# Designing a minibinder for 3-oxoacyl-ACP reductase

The target is 3-oxoacyl-ACP reductase from Rhodobacterales, an enzyme of fatty acid synthesis. The sequence used may be only part of the protein.

Target sequence: MQRVLVTAGASGIGYALAEAFYAEGYKVWIIDVSENDLKKCPKNWEQTKLDVSDENAMGDLFSTINNKWGGLDVLCANAGTAGATELIEDQDL

Starting binder, 85 residues: SEVSSALYLKGYTLYIGFSNGKYSFLISAKNAKDAKPKSEEISEEELAEYSEFKSVRLSKKKRTLTFTFQNEDGEEKSLTIQFPQ

A model of the two together, with the target as the first chain:
């Protein structure tokens, strides 16, 4: 089963991407800063309240993903900072 | 209100920018000679008219993402981005 992480995945284009991958049989993990938006997302998605600009929290998240899922197949980096993008690009996909 | 997104698929990255109600798409192929996946891009004129994001669909079989936008009259235009082998 393929594994996708979607940042800013609880609303907007991030949510639409998460839905699109889920519809194609992916396991879905979303992160977002908005607890209210996360609560509205499908409960069978993995969800983490997280700000992608927090490098330590992102590192902990990737460790958790490796422990639970063994890694990722796809990363949708929808949070729009160059620093967050660089941190995510350093992951082995 | 600028937002940038990156999709990491094996061998390439899709960047999606949104600024001032306009979307932009950039596909970077790792280790490819400036090659990009074959895709239809919405022109800047069409994107200005079709500015409301509607939906996205993934086809694993076709290796495509299809983004749909609409104008104020509810007419739709789609952009399909194909990922290379």
């Amino acid at each position: 089963m393929q594994r996708v992480l979607v940042t800013a995945g609880a609303s907007g284009i991030g949510y639409a991407l998460a839905e699109a991958f889920y519809a194609e049989g992916y396991k879905v993990w979303i992160i977002d800063v908005s607890e209210n938006d996360l609560k509205k997302c499908p409960k069978n998605w993995e969800q983490t309240k997280l700000d992608v600009s927090d490098e330590n929290a992102m590192g902990d998240l990737f460790s958790t993903i490796n422990n639970k899922w063994g890694g990722l197949d796809v990363l949708c980096a929808n949070a729009g900072t160059a620093g967050a993008t660089e941190l995510i690009e350093d992951q082995d996909l | 209100s600028e937002v940038s997104s990156a999709l990491y698929l094996k061998g390439y990255t899709l960047y999606i920018g949104f600024s001032n109600g306009k979307y932009s798409f950039l596909i970077s192929a790792k280790n490819a000679k400036d090659a990009k996946p074959k895709s239809e891009e919405i022109s800047e004129e069409e994107l200005a008219e079709y500015s409301e994001f509607k939906s996205v669909r993934l086809s694993k079989k076709k290796r495509t993402l299809t983004f749909t936008f609409q104008n104020e009259d509810g007419e739709e235009k789609s952009l399909t981005i194909q990922f290379p082998q």

The site includes a target strand, V74 to A77, which pairs with the binder's first strand, and a helical face running from target I13 to E24. All structures and outcomes here are computed, and none comes from an experiment. Each variant is made from the template, the best design so far, and every substitution is in the binder.

## The paired strand and the helical face

What follows from L to I at position 7, where the first-strand leucine rests against target L17 and C76?

Prediction: The substitution is neutral by the score, and the template stays. Isoleucine keeps both contacts, which may explain the tie.

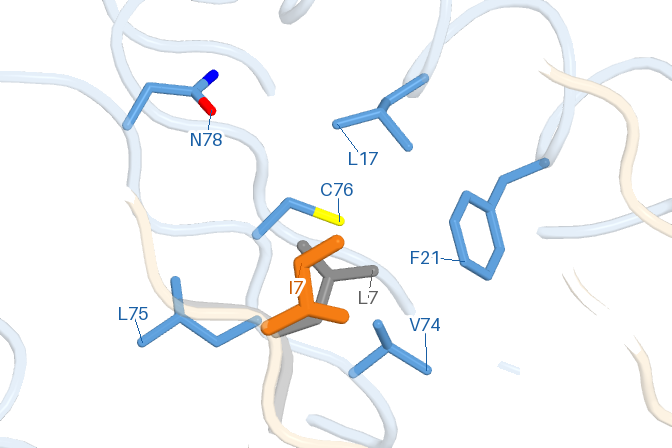
L to I at position 7 is shown near target L17 and C76, with the old side chain gray, the new one orange and target residues blue. Here and below, any dashes link polar atoms that lie close in one sampled model; the text counts only contacts that most of the models share.

Binder K60, in a loop, hydrogen-bonds to the backbone of target E24 and lies against E24 and Y26. What does K to F at position 60 do?

Prediction: It is predicted to be deleterious. The complex cannot be modelled with confidence, so a need for polarity here is only a guess.

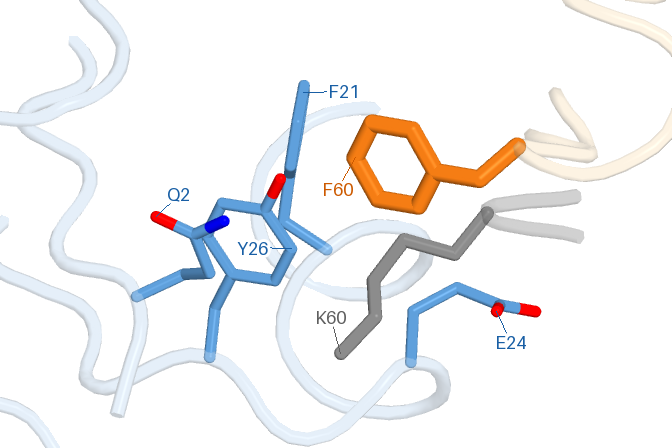
K to F at position 60 appears with target Q2, E24 and Y26.

How does V to L at position 56 fare, where the fourth-strand valine meets target A16 and L17?

Prediction: The variant is inferior by the score. No reliable pose emerges; perhaps the smaller, beta-branched valine better suits a strand lying against a helix.

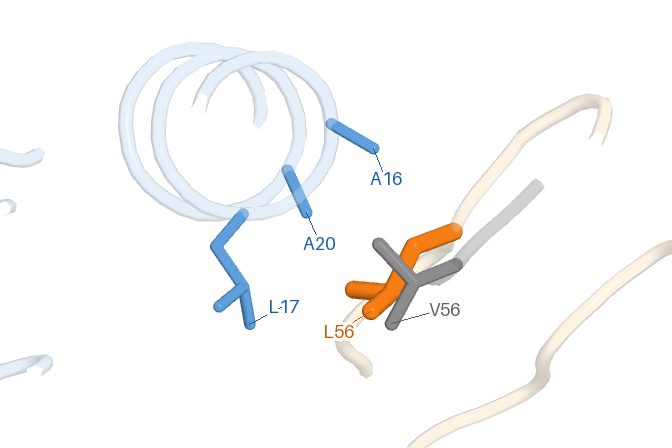
V to L at position 56 is drawn with target A16, L17 and A20.

On the same strand, binder L58 touches target A20, F21, E24 and Y26. What about L to F at position 58?

Prediction: This is predicted to be beneficial, and F58 enters the template. The ring meets the same residues and probably fills the space among them more fully, although binder L9 loses contact with target V74.

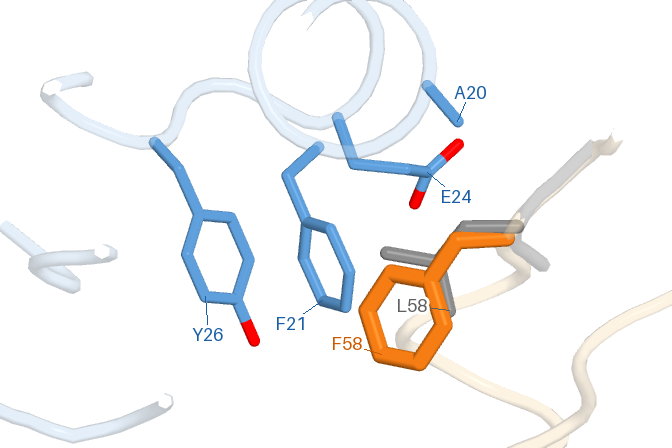
L to F at position 58 is seen among target A20, F21, E24 and Y26.

Binder K60 now touches target Q2 and has a backbone hydrogen bond to target E24. How does K to N at position 60 compare?

Prediction: The effect is predicted to be neutral, so lysine stays. Asparagine keeps the backbone bond and both touches and hydrogen-bonds to target Y26, suggesting that another polar residue can serve here.

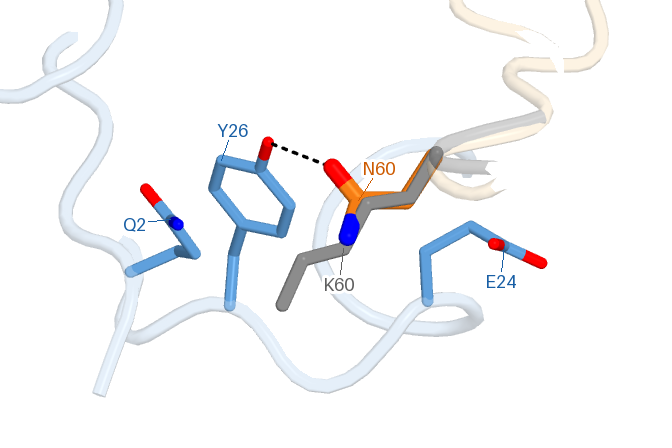
K to N at position 60 appears with target Q2, E24 and Y26.

What comes of F to W at position 53, where the fourth-strand ring covers target I13 and A16?

Prediction: Tryptophan is inferior by the score. It also reaches target G12, and binder L65 gains contact with target L17, but the pose shifts. The larger ring may fit only by displacing the binder.

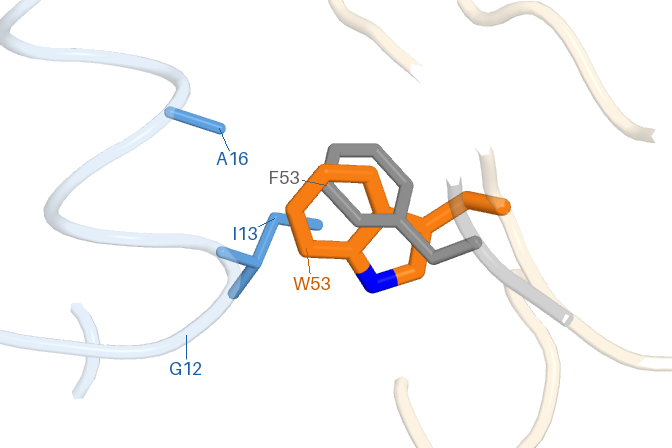
F to W at position 53 is drawn with target G12, I13 and A16.

In the present template, binder L7 contacts target F21, V74 and C76. What does L to I at position 7 do here?

Prediction: It is predicted to be beneficial and is carried forward. I7 meets target L17 and C76, binder L9 regains target V74, and binder F67 leaves target I13. The same substitution is neutral without F58, so that ring plausibly changes which shape fits best.

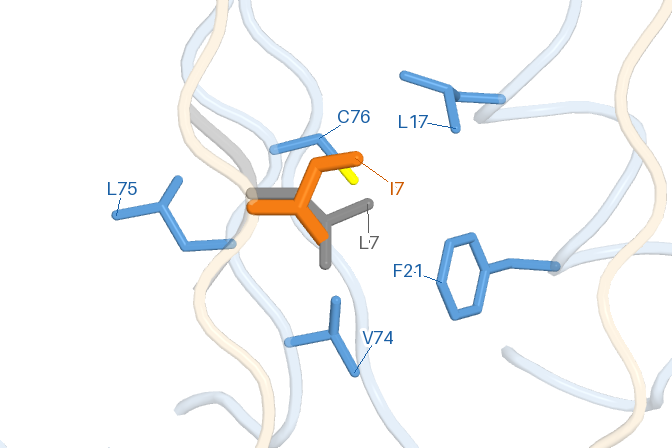
L to I at position 7 is shown beside target L17, F21, V74 and C76.

## The first strand and its surroundings

Binder A6 pairs with target A77 through a backbone hydrogen bond. What is the effect of A to L at position 6?

Prediction: The substitution is predicted to be deleterious. Leucine keeps the bond and adds contact with target A77 and T85, so the contacts do not explain the decline.

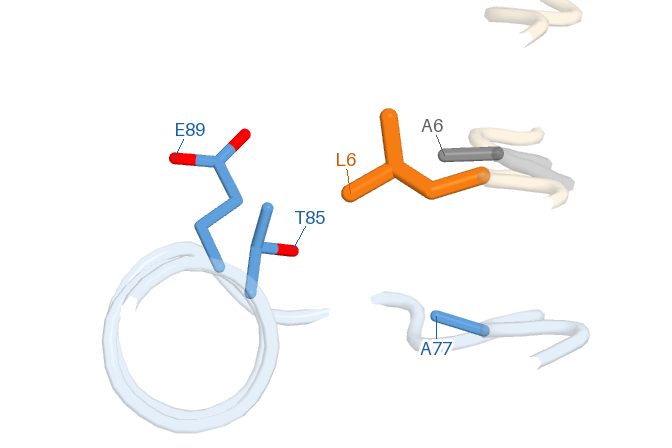
A to L at position 6 appears with target A77, T85 and E89.

How does a variant fare with S to L at position 4, L to I at position 9 and E to G at position 49? Binder S4 pairs with the backbone of target A79, L9 touches target V74, and loop residue E49 has no lasting target contact.

Prediction: It is superior by the score and becomes the template. Contacts at all three positions are unchanged, leaving the gain unexplained and no single substitution to credit.

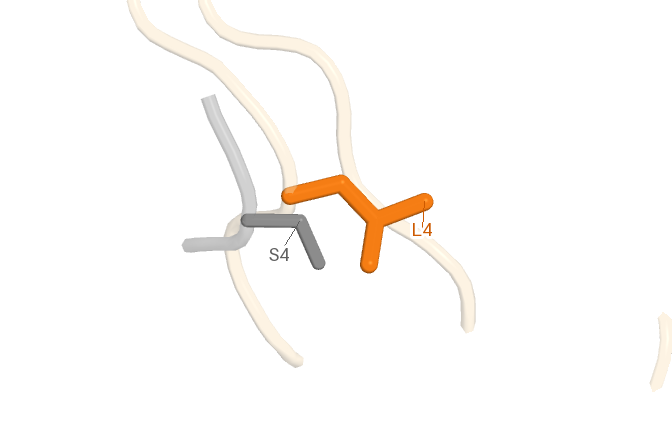
S to L at position 4 is shown, with no target residue near enough to draw.

What about A to M at position 6, K to P at position 10 and F to I at position 58? Binder A6 pairs with target A77, loop residue K10 grazes target D73 and L93, and F58 meets target A20, F21, E24 and Y26.

Prediction: The combination is predicted to be strongly deleterious. M6 adds packing against target A77, P10 grazes only target D73, and I58 misses target Y26. Binder Y8 and L65 lose target I88 and F21, respectively. Removing the ring or stiffening the loop could contribute, but neither is isolated.

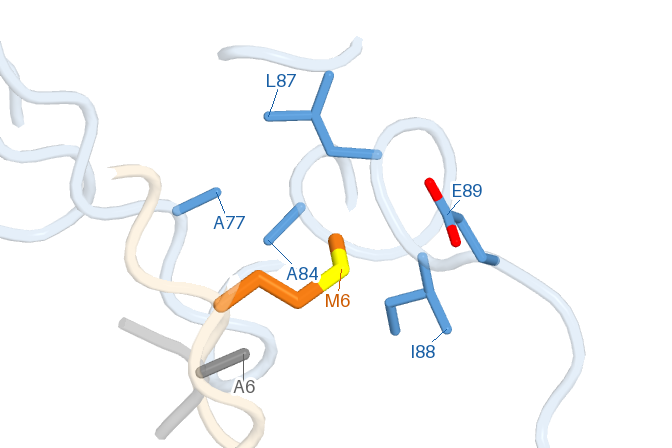
A to M at position 6 is drawn with target A77, I88 and E89.

What follows from K to G at position 10, E to S at position 40 and I to V at position 81? Binder K10 brushes target D73 and L93, while E40 in a loop and I81 in the sixth strand have no stable target contact.

Prediction: Together they are neutral by the score and are not kept. G10 brushes only target D73 and the others remain uninvolved, so little seems to change at the interface.

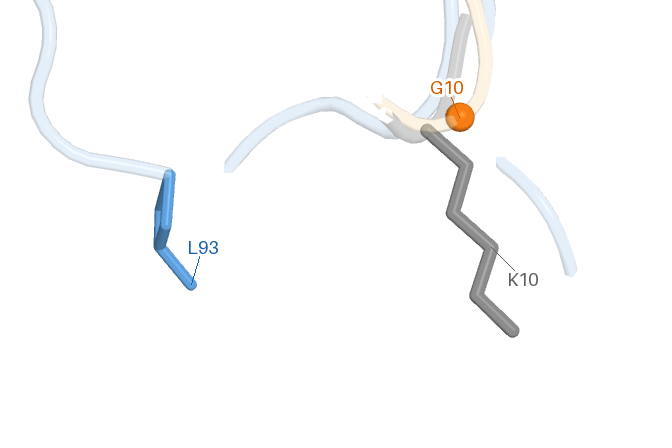
K to G at position 10 appears with target L93.

## The contact strands and outlying loops

What does F to V at position 53 do, replacing the ring over target I13 and A16?

Prediction: Valine is inferior by the score. It reaches only target I13, while binder V56 trades target L17 for A20. With tryptophan also inferior, phenylalanine appears well sized for this spot.

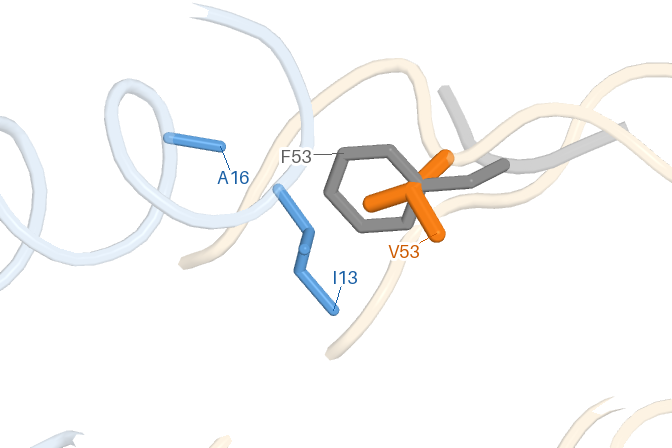
F to V at position 53 is shown with target I13 and A16.

The binder's own D73 lies in a loop without regular target contact. How does D to K at position 73 compare?

Prediction: The charge reversal is predicted to be neutral and is not retained. Lysine finds no target partner either, the likely reason.

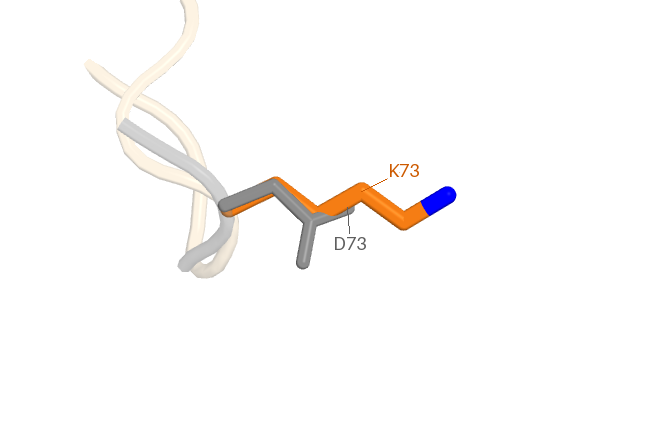
D to K at binder position 73 is shown, with no target residue within drawing range.

What comes of A to E at position 6, T to I at position 13 and K to E at position 36? Binder A6 pairs with target A77, whereas second-strand T13 and loop residue K36 lack persistent target contacts.

Prediction: The set is predicted to be beneficial and joins the template. E6 keeps the backbone bond, the other two gain no contact, and binder K60 and L65 lose target Y26 and F21, respectively. These contacts neither explain the gain nor single out its source.

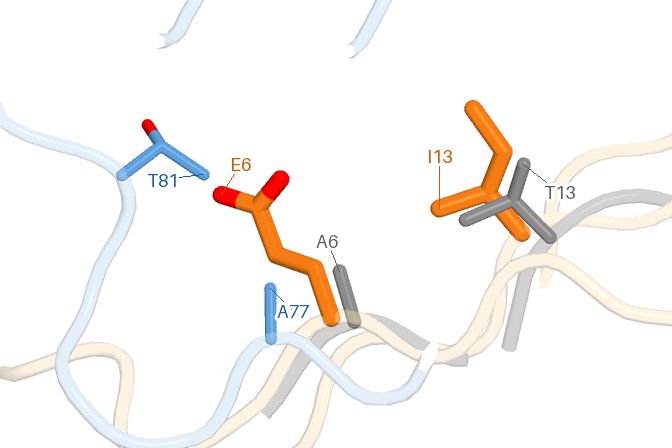
A to E at position 6 and T to I at position 13 appear with target A77 and T81.

What is the effect of L to D at position 47, a loop position with no consistent target contact?

Prediction: The variant is far inferior by the score. Aspartate makes no lasting contact either, yet the binder takes a different pose. Leucine may support the binder's own fold in a way that a charged residue cannot.

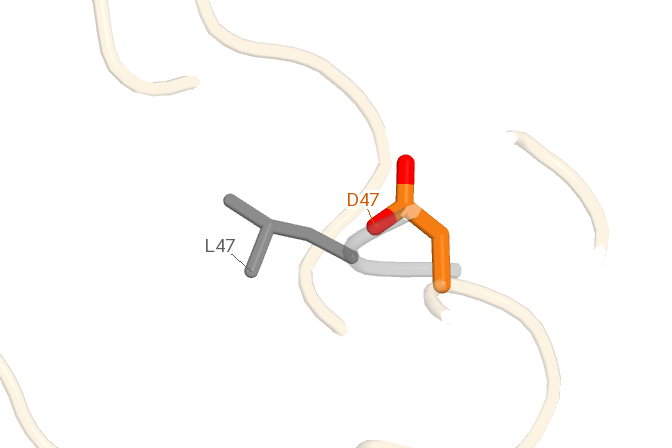
L to D at position 47 is shown with the old binder overlaid on the new pose and no target residue close enough to draw.

How about K to P at position 33, S to G at position 55 and R to K at position 57? Of binder loop residue K33 and fourth-strand S55 and R57, only R57 reaches the target, lightly, at A20.

Prediction: The variant is predicted to be neutral, and the template stands. K57 keeps that faint contact and the others gain none, suggesting a minor role at the interface.

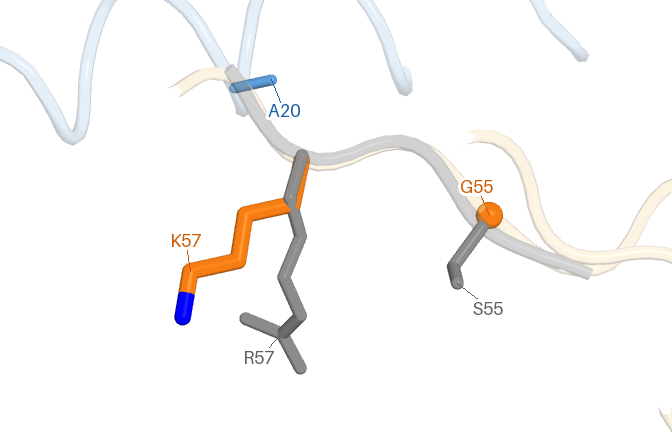
R to K at position 57 and S to G at position 55 appear with target A20.

What follows from Y to F at position 8, I to V at position 16 and L to Y at position 65? Binder Y8 pairs with the backbone of target L75 and lies against L75, I88 and L93. Second-strand I16 grazes target I13, and fifth-strand L65 grazes target L17 and F21.

Prediction: The combination is predicted to be strongly deleterious. F8 keeps its contacts, V16 loses its light touch, and Y65 settles against target F21, which binder I9 no longer reaches. Binder K60 moves its packing from target E24 to Q2 and Y26. Crowding by Y65 is possible, but the substitutions cannot be separated.

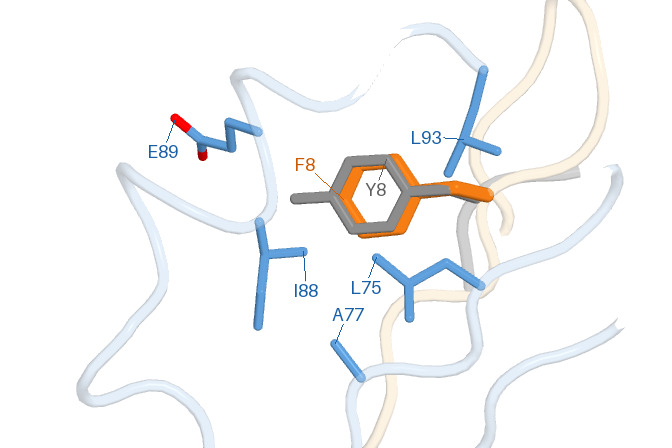
Y to F at position 8 is drawn with target L75, I88 and L93.

## The whole interface

The best design is the template carrying L4, E6, I7, I9, I13, E36, G49 and F58. It is far superior to the start by the score, and its interface is predicted with confidence.

Final sequence: SEVLSEIYIKGYILYIGFSNGKYSFLISAKNAKDAEPKSEEISEEELAGYSEFKSVRFSKKKRTLTFTFQNEDGEEKSLTIQFPQ

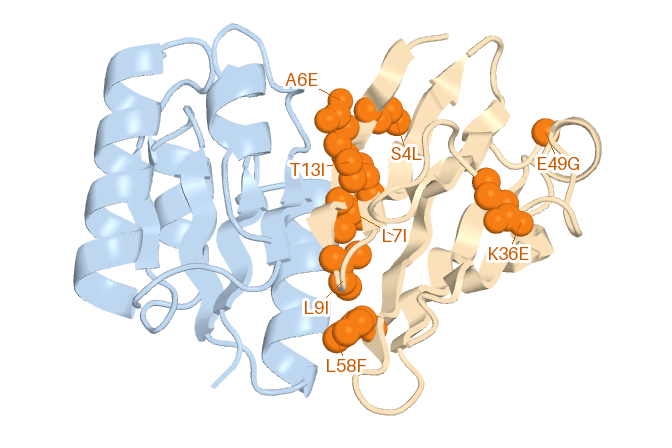
The final complex shows the target in pale blue and the binder in pale orange, with side chains that differ from the start as orange spheres.

The predictions favor a first strand whose backbone pairs with target A77 and L75 at binder positions 6 and 8, with polar S5 bonding to target N78. Hydrophobic side chains complete this edge: binder I7 against target L17 and C76, Y8 against target L75, I88 and L93, and I9 against target F21 and V74.

On the helical face, they favor phenylalanine at binder position 53 over target I13 and A16, compact valine at 56, phenylalanine at 58 reaching from target A20 to Y26, and polar lysine or asparagine at 60 beside target E24.

They disfavor leucine at binder position 6 or 56, tryptophan or valine at 53, phenylalanine at 60, and especially aspartate at 47, even though that position has no lasting contact with the target.